# A nanobody against FlgN, replacement by replacement

The target was the flagellar protein FlgN from Christensenella.

Target sequence: MIGMIIDILHQLSNMHREIYKVSLEKKEAIVQNDVQRVGEIVKTEWEILGQISDMEEKRLSVVRQIMNTGSKEDVHGPTLDDICKMTSPKEAGELESAAEELRLLVDEQKKINAENQALIGLHLDYMNYMTNVFLKEPQTSNIYGNSGEVEDEGLDNRGIIDSSV

Starting nanobody, numbered sequentially rather than by an antibody scheme: QVQLQESGGGLVQPGGSLRLSCAASGSISNDNVMGWYRQAPGKQREQVATIYPFDYLEYADSVKGRFTISRDNAKNTVYLQMNSLKPEDTAVYYCNAKTFKTFGLITKSWGQGTQVTVSS

This is the structural model for those sequences.
Amino acid sequence: MIGMIIDILHQLSNMHREIYKVSLEKKEAIVQNDVQRVGEIVKTEWEILGQISDMEEKRLSVVRQIMNTGSKEDVHGPTLDDICKMTSPKEAGELESAAEELRLLVDEQKKINAENQALIGLHLDYMNYMTNVFLKEPQTSNIYGNSGEVEDEGLDNRGIIDSSV
Amino acid sequence: QVQLQESGGGLVQPGGSLRLSCAASGSISNDNVMGWYRQAPGKQREQVATIYPFDYLEYADSVKGRFTISRDNAKNTVYLQMNSLKPEDTAVYYCNAKTFKTFGLITKSWGQGTQVTVSS
Repeated sequence: MIGMIIDILHQLSNMHREIYKVSLEKKEAIVQNDVQRVGEIVKTEWEILGQISDMEEKRLSVVRQIMNTGSKEDVHGPTLDDICKMTSPKEAGELESAAEELRLLVDEQKKINAENQALIGLHLDYMNYMTNVFLKEPQTSNIYGNSGEVEDEGLDNRGIIDSSV
Repeated sequence: QVQLQESGGGLVQPGGSLRLSCAASGSISNDNVMGWYRQAPGKQREQVATIYPFDYLEYADSVKGRFTISRDNAKNTVYLQMNSLKPEDTAVYYCNAKTFKTFGLITKSWGQGTQVTVSS
């Protein structure tokens, strides 16, 4: 059970490395004003997000099995510390290392997402300005507040970032 | 979770047109992935059209050039304009929304479906 969580965390880290690379490509496409390529990359990002979401559901399922089989402290979901206390020092060290690695990757992803959102906002603001000057209605919709990664409080409090495994 | 309600289905002759609407309740915006799927009797549900952020559009090969997906953010509504309808387009059409709920998790919502029947 603990080994499954450690493996899941490593897989999540790999998926976050992948989506980070894709988000860097998106940054370049935005800077080049290559709208078609941005759209293609956004589709790829959503595909990887789907894989991450499936893996997070698997992690939550494994954590629930641990709680159901042995934990009497069920008012809150288990924290990383709670699970580490239930395992050997070696497994606890591996779990903590995997969780920290993922947390750092997620933090980097948050930064690139915020950069890309700001860059898109600047380009769309310019297009809206030019459209208003010529009295032409904008074609593009409001994409500026997209993804939700900027609003961390609305994000999963039960995720790895919140120290839950 | 977003609730979705489809409308605009019905009976139409081959070559005709219909416009499906999907009204969303709750929080939905341009940063959601919205789509139309269909399920014919005895077949699996298949993608018809998807609209991604930045208006990147994806269509099933069987509907390219005939169907157009669009959205109206002011009305919180997604549309499917179906032209040059064929009998093989007969199906229940479902609206779908993928919403980023939490960091790393996606919520998927489905409507109840609307029947489209193409027959002479």

All structures and binding outcomes here were computed predictions, not measurements.

## Trial 1: p.Asn30Asp/p.Phe100Tyr

In the starting binder, the first baseline, Asn30 in CDR1 had no stable target contact, while Phe100 in CDR3 lay against target Leu49 and Leu155. The pair of replacements was predicted to be affinity-neutral and was not kept. Asp30 found no partner, and Tyr100 retained only target Leu49, suggesting that the Leu155 contact was dispensable.

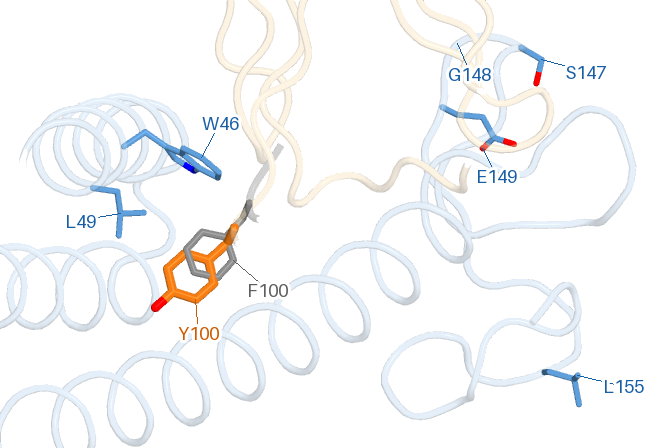
Replacement p.Phe100Tyr, with the old side chain in gray, the new in orange, and target residues including Trp46, Leu49 and Leu155 in blue. In every panel, a dashed line is a polar contact in that particular model; the discussion ignores those that don't recur across predictions.

## Trial 2: p.Phe103Arg/p.Gly104Phe

In CDR3, Phe103 grazed target Asp156, and Gly104 made a backbone-to-backbone hydrogen bond with target Ser53. Modelled in complex, the variant was seemingly a stronger binder and became the baseline.

In a shifted pose, Phe104 met target His16 and Val106, Arg103 lay against the like-charged target Lys110, and binder Leu105 left target Ser53. Burying the new ring may have outweighed the repulsion and the lost hydrogen bond, though neither replacement was tested alone.

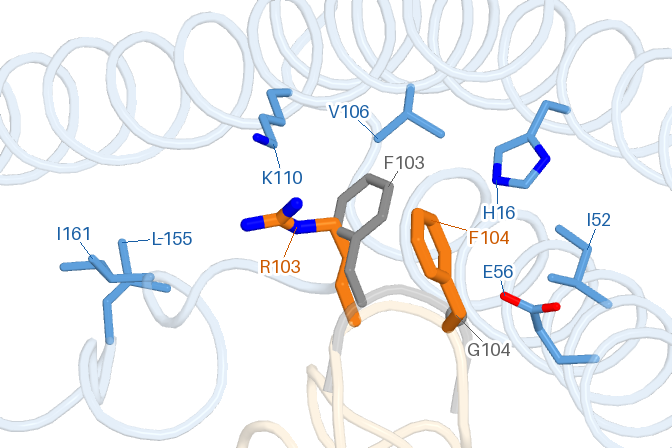
Replacements p.Phe103Arg/p.Gly104Phe, with target His16, Val106 and Lys110.

## Trial 3: p.Phe54Arg/p.Phe104Tyr

Phe54 in CDR2 covered target Val38, Val42 and Ile120, while binder Phe104 touched target His16 and Val106. The result was predicted to be a poorer binder than the baseline and was dropped. The pose moved, Arg54 kept only target Ile120, and Tyr104 turned to target Glu56 and Ile160. Both replacements added polarity at largely nonpolar sites, so either could have been responsible.

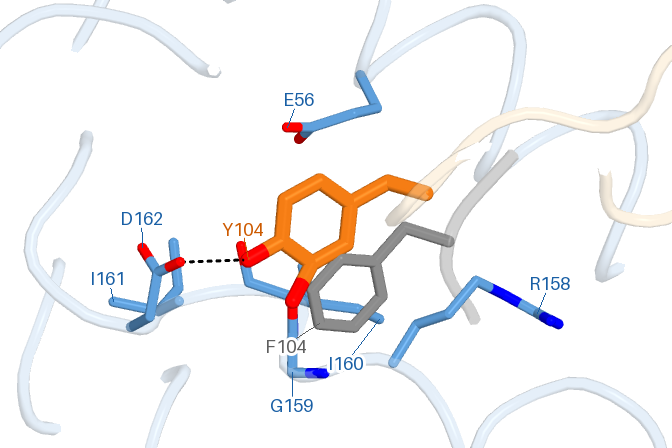
Replacement p.Phe104Tyr with target Glu56 and Ile160, the old binder laid onto the new pose.

## Trial 4: p.Tyr52Arg/p.Phe104Tyr

Tyr52 in CDR2 rested on target Lys43, and binder Phe104 on target His16 and Val106. This variant of the baseline was computed to be a far weaker binder and was discarded. It could not be placed reliably, leaving its contacts unknown. Repulsion between Arg52 and target Lys43 was plausible, but Tyr104 had also featured in the previous loss.

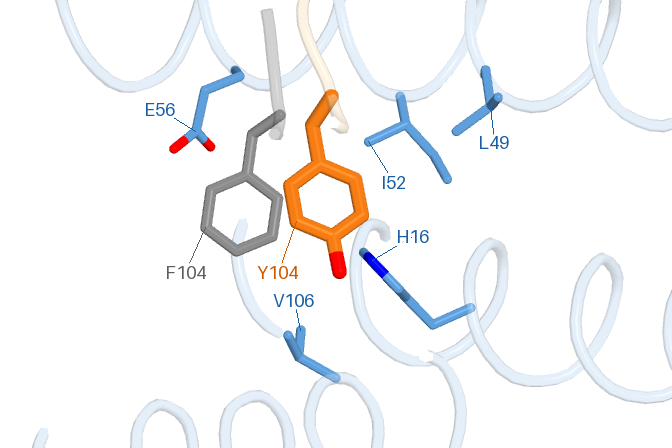
Replacement p.Phe104Tyr, with target His16, Ile52 and Val106.

## Trial 5: p.Phe54Val/p.Ile106Met

Binder Phe54 sat on target Val38, Val42 and Ile120. Ile106 in CDR3 contacted target Trp46, Leu49 and Ser53, with a backbone hydrogen bond to the serine. The replacements were predicted to strengthen binding and were carried forward.

As the pose adjusted, Val54 only skimmed the old patch and target Gly39. Met106 kept the hydrogen bond and lay across target Trp46, Leu49 and Gly50. Flexible methionine may have fitted the hollow that glycine leaves on a helix, or the smaller valine may have let the binder settle.

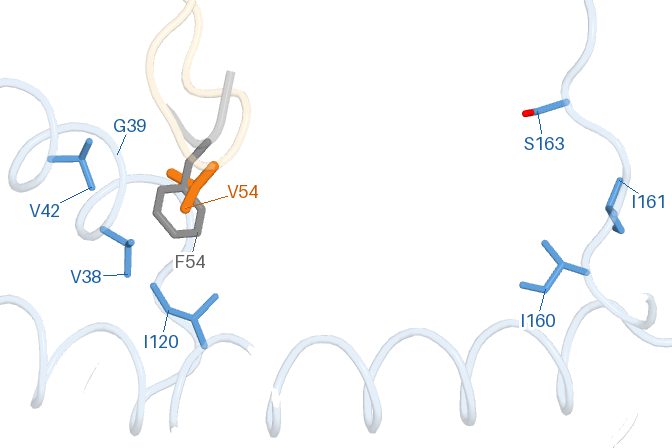
Replacement p.Phe54Val, with target Val38, Gly39, Val42 and Ile120.

## Trial 6: p.Tyr56Arg/p.Leu105Ile

Tyr56 in CDR2 covered target Gly39, Glu40 and Lys43, and Leu105 in CDR3 now touched target Glu56, Glu57 and Leu60. The change was modelled as strongly affinity-reducing and was rejected. No dependable pose emerged. Arginine may have been a poor substitute for a flat ring beside a lysine, although isoleucine's different branching could also have mattered.

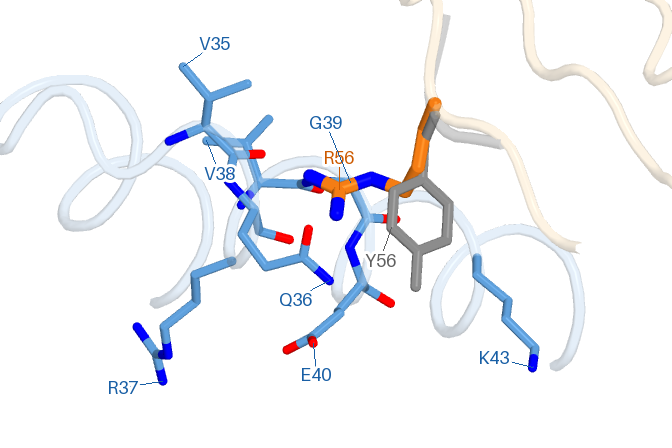
Replacement p.Tyr56Arg laid onto the earlier pose, with target Gly39, Glu40 and Lys43.

## Trial 7: p.Pro53Asp/p.Arg103Gly

Pro53 in CDR2 nestled against target Val42 and Trp46, while binder Arg103 remained beside target Lys110. The modelled variant seemed a much weaker binder, so the baseline stood. Asp53 only brushed proline's partners, Gly103 had no lasting contact, and binder Tyr56 lost target Lys43 as the pose moved. A charge on a hydrophobic patch probably cost more than any relief of repulsion gained.

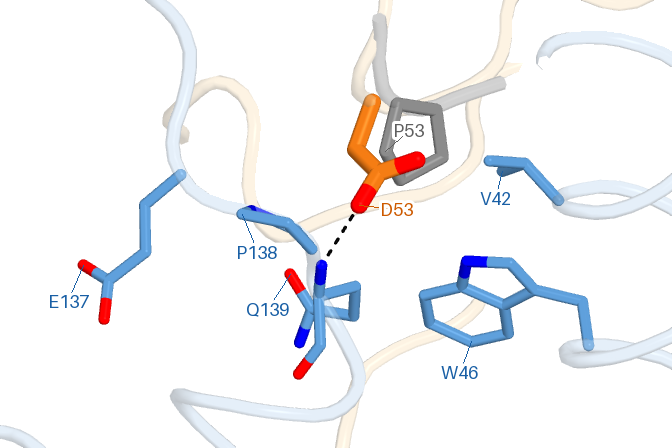
Replacement p.Pro53Asp with target Val42 and Trp46, the old binder laid onto the new pose.

## Trial 8: p.Leu57Thr/p.Thr102Ser

Neither Leu57 in CDR2 nor Thr102 in CDR3 touched the target consistently. The prediction made this variant likely a better binder, and it became the baseline. Neither new residue made steady contact, but the pose shifted and binder Arg103 came off target Lys110. Separating those charges might have helped; contacts at the replaced positions did not explain the gain.

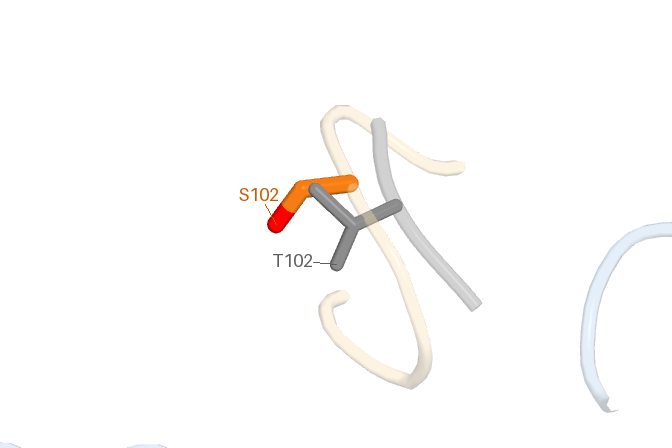
Replacement p.Thr102Ser, the old binder laid onto the new pose, with no target residue near enough to draw.

## Trial 9: p.Pro53Ala/p.Arg103Gly

Binder Pro53 still touched target Val42 and Trp46, and binder Arg103 now grazed target Asp156. The variant was expected to bind more weakly than the baseline and was set aside. In the altered pose, neither Ala53 nor Gly103 held a target contact. Lost packing and a looser backbone were both plausible causes.

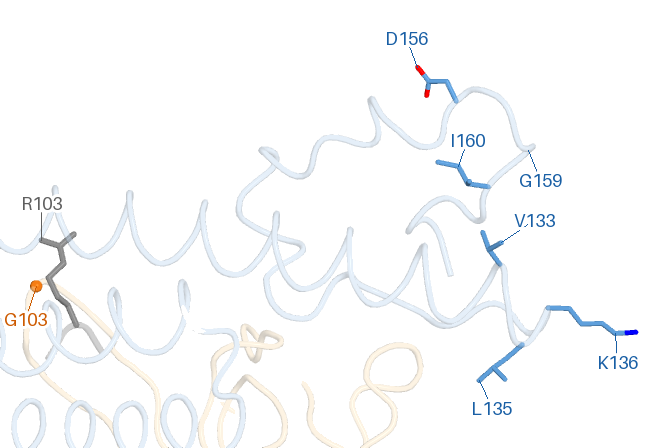
Replacement p.Arg103Gly, with target Lys136, Asp156 and Ile160.

## Trial 10: p.Pro53Met/p.Arg103Val

Hydrophobic residues replaced binder Pro53, on target Val42 and Trp46, and binder Arg103, near target Asp156. The pair was predicted to weaken binding and was not retained.

Met53 reached target Val42 and Ile120, and Val103 target His16 and Val106. The shift gave binder Tyr52, Val54 and Phe104 new partners, but pulled Phe104 off target Ile52 and binder Leu105 off target Glu57 and Leu60. The new packing apparently failed to repay these losses and that of proline's contact with target Trp46.

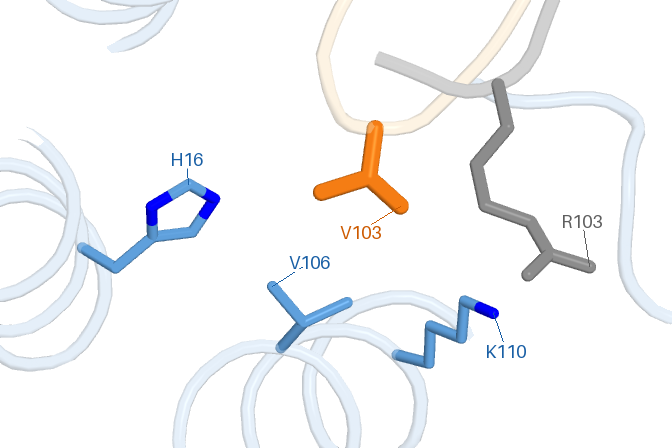
Replacement p.Arg103Val with target His16, Val106 and Lys110, the old binder laid onto the new pose.

## Trial 11: p.Pro53Gly/p.Phe104Trp

Binder Pro53 adjoined target Val42 and Trp46, and binder Phe104 lay against target His16 and Ile52. The change was computed to be sharply affinity-reducing and was dropped. The pose was too uncertain to read. Glycine may have loosened CDR2, or tryptophan may have been too bulky for its site.

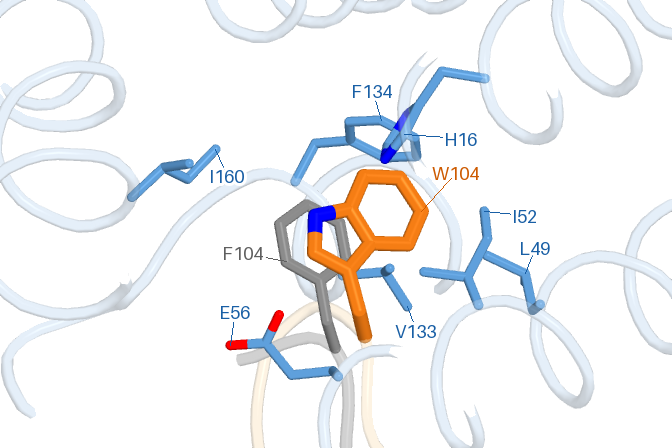
Replacement p.Phe104Trp laid onto the earlier pose, with target His16, Leu49 and Ile52.

## Trial 12: p.Phe100Val/p.Lys101Asn

In CDR3, Phe100 contacted target Trp46 and Leu49, while Lys101 just reached target Glu57. The modelled variant was seemingly no different as a binder, and the baseline stayed. Despite a shift, Val100 kept the same partners, Asn101 had none, and binder Val54 settled onto target Val38. An aromatic ring therefore seemed unnecessary at position 100.

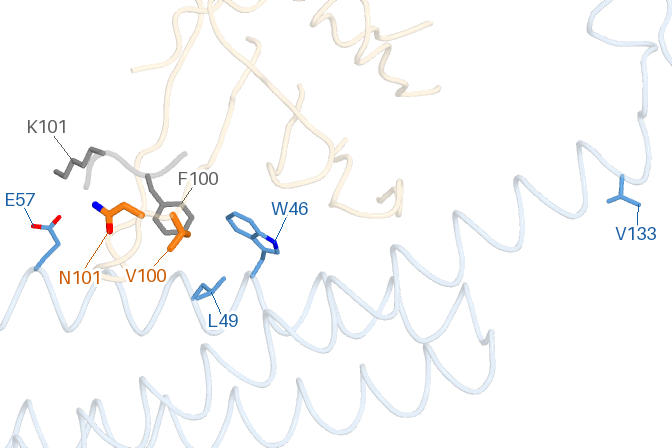
Replacements p.Phe100Val/p.Lys101Asn, with target Trp46, Leu49 and Glu57.

## Trial 13: p.Phe104Leu/p.Leu105Pro

Binder Phe104 touched target His16 and Ile52, and its neighbour Leu105 target Glu56, Glu57 and Leu60. The variant was predicted to be a poorer binder than the baseline and was not kept. With the binder repositioned, Leu104 lacked a stable partner and Pro105 retained only target Glu57 and Leu60. Leucine perhaps lacked the ring's reach, while proline may have reshaped the loop.

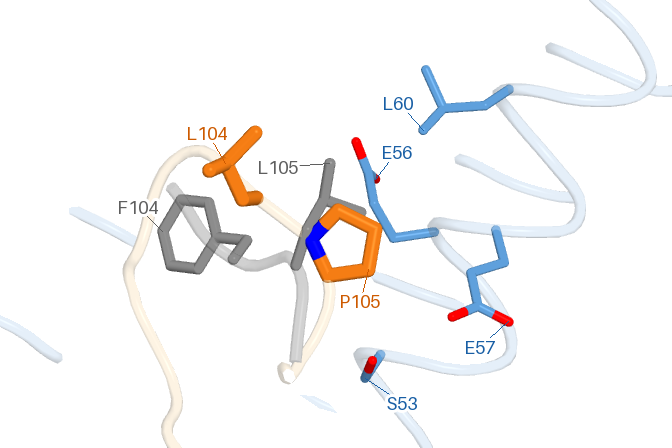
Replacements p.Phe104Leu/p.Leu105Pro with target Glu56, Glu57 and Leu60, the old binder laid onto the new pose.

## Trial 14: p.Phe104Met/p.Leu105Gly

Binder Phe104, on target His16 and Ile52, again changed together with Leu105, on target Glu56, Glu57 and Leu60. Relative to the baseline, this was a weaker binder in the model and was discarded. It adopted a different pose, with Met104 disengaged and Gly105 only brushing target Ser53. The original side chains probably helped anchor CDR3.

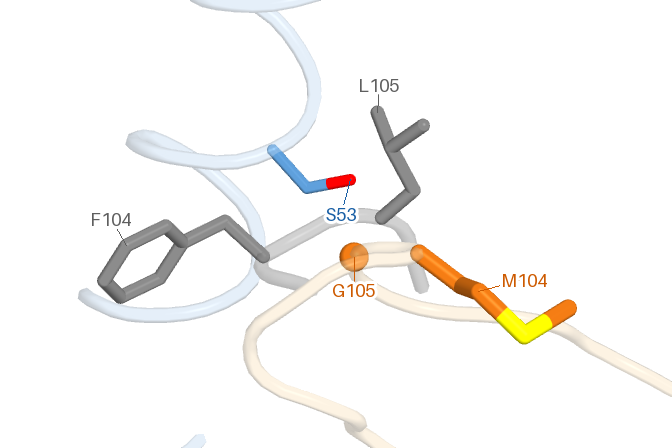
Replacements p.Phe104Met/p.Leu105Gly with target Ser53, the old binder laid onto the new pose.

## Trial 15: p.Val33Ser/p.Lys101Leu

Val33 in CDR1 leaned on target Trp46, and binder Lys101 lightly touched target Glu57. The replacements were predicted to weaken binding greatly and were rejected.

Ser33 still met target Trp46, and Leu101 grazed target Lys136. In the shifted pose, binder Val54 and Arg103 gained packing, but binder Leu105 lost target Glu56 and Leu60. Polar serine may have covered the tryptophan poorly. Lys101 had been replaced without evident cost in trial 12, but leucine there could still have contributed.

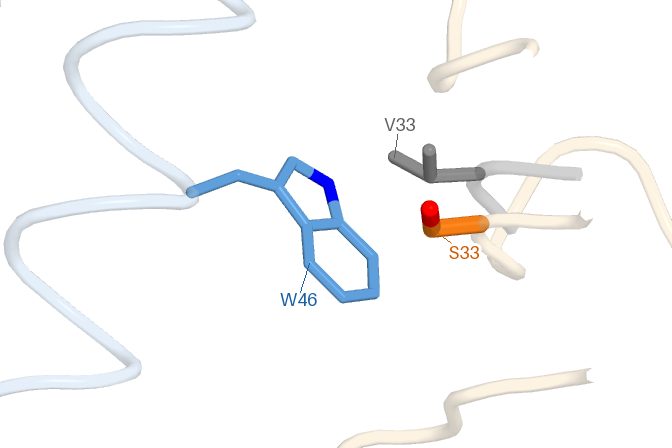
Replacement p.Val33Ser, with target Trp46.

## Trial 16: p.Lys98Gly/p.Phe100Tyr

In CDR3, Lys98 lay along target Trp46, and Phe100 against target Trp46 and Leu49. The change was modelled as strongly affinity-reducing, leaving the baseline in place.

The pose moved: Gly98 scarcely reached target Trp46, Tyr100 kept only target Leu49, and binder Met106 lost target Gly50. Lysine's long aliphatic chain can cover an aromatic ring, and its removal was the likelier cause, since Tyr100 had been tolerated in trial 1, albeit on another baseline.

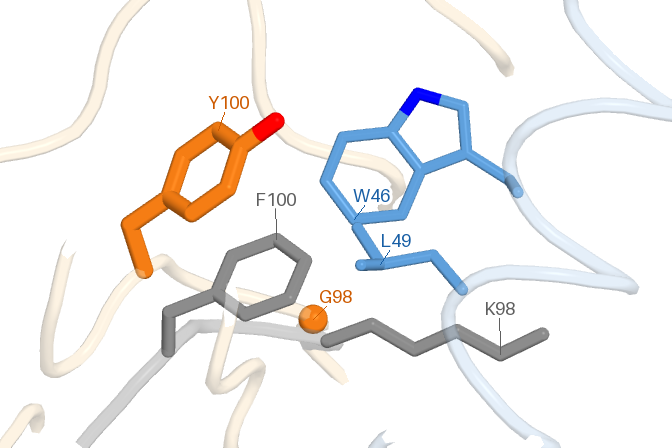
Replacements p.Lys98Gly/p.Phe100Tyr with target Trp46 and Leu49, the old binder laid onto the new pose.

## Trial 17: p.Asp31Glu/p.Pro53Arg

Asp31 in CDR1 skimmed target Trp46, while binder Pro53 fitted against target Val42 and Trp46. In the modelled complex, the variant seemed a far weaker binder and was dropped. The pose shifted, Glu31 stayed marginal, and Arg53 only grazed target Val42 and Gln117. Trading compact proline for a long, charged side chain probably mattered more than lengthening the acid.

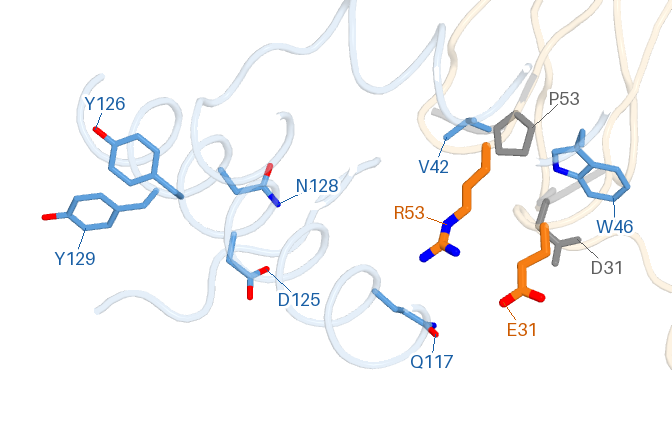
Replacements p.Asp31Glu/p.Pro53Arg, with target Val42, Trp46 and Gln117.

## Trial 18: p.Tyr52Thr/p.Tyr56Phe

In CDR2, Tyr52 contacted target Lys43 and Trp46, and Tyr56 target Gly39, Glu40 and Lys43. The prediction was for a much poorer binder than the baseline, which was retained. No trustworthy pose was available to explain this. Losing the ring at position 52, the hydroxyl at 56, or both could have been responsible.

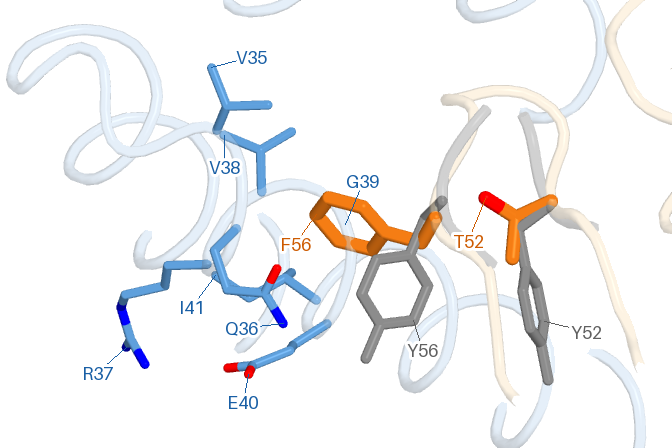
Replacements p.Tyr52Thr/p.Tyr56Phe laid onto the earlier pose, with target Gln36, Gly39 and Glu40.

## The final design

The best design was the baseline from trial 8, carrying p.Phe54Val/p.Leu57Thr/p.Thr102Ser/p.Phe103Arg/p.Gly104Phe/p.Ile106Met. It was predicted to bind far better than the starting nanobody, with moderate confidence in its interface.

Final sequence: QVQLQESGGGLVQPGGSLRLSCAASGSISNDNVMGWYRQAPGKQREQVATIYPVDYTEYADSVKGRFTISRDNAKNTVYLQMNSLKPEDTAVYYCNAKTFKSRFLMTKSWGQGTQVTVSS

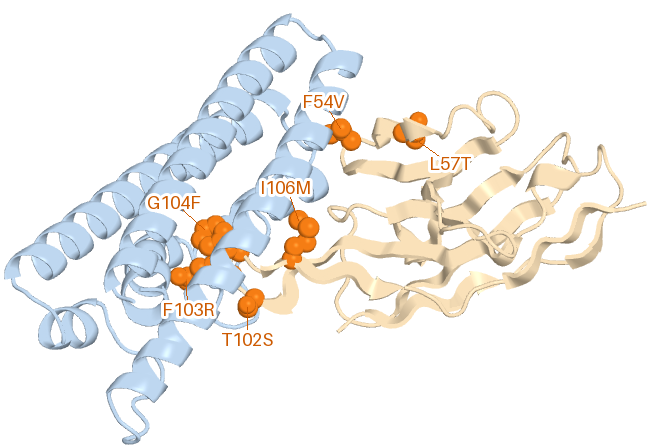
The final complex, with the target in pale blue, the binder in pale orange, and side chains that differ from the start as orange spheres.

## What the predictions favored

The predictions favored close packing around target Trp46, supplied by binder Val33, Tyr52, Pro53, Lys98, Phe100 and Met106. Position 33 appeared to suit a nonpolar side chain, 53 a compact proline and 98 a long chain, while 100 accepted valine as well as phenylalanine. Because replacements came in pairs, these individual preferences remained inferences.

On one side, the favored design held target Lys43 with binder Tyr52, Tyr56 and a salt bridge from Glu58, and a small hydrophobic residue sufficed at 54. On the other, it placed Phe104 against target His16 and Ile52, Leu105 along target Glu56, Glu57 and Leu60, and Met106 over target Gly50, with a backbone hydrogen bond to target Ser53.

The predictions disfavored every variant that replaced binder Pro53, Tyr52, Tyr56, Phe104 or Leu105, and those that shrank Val33 or Lys98. Above all, they argued against thinning the cover on target Trp46, putting charge on the hydrophobic patch around target Val42, or bringing arginine beside target Lys43.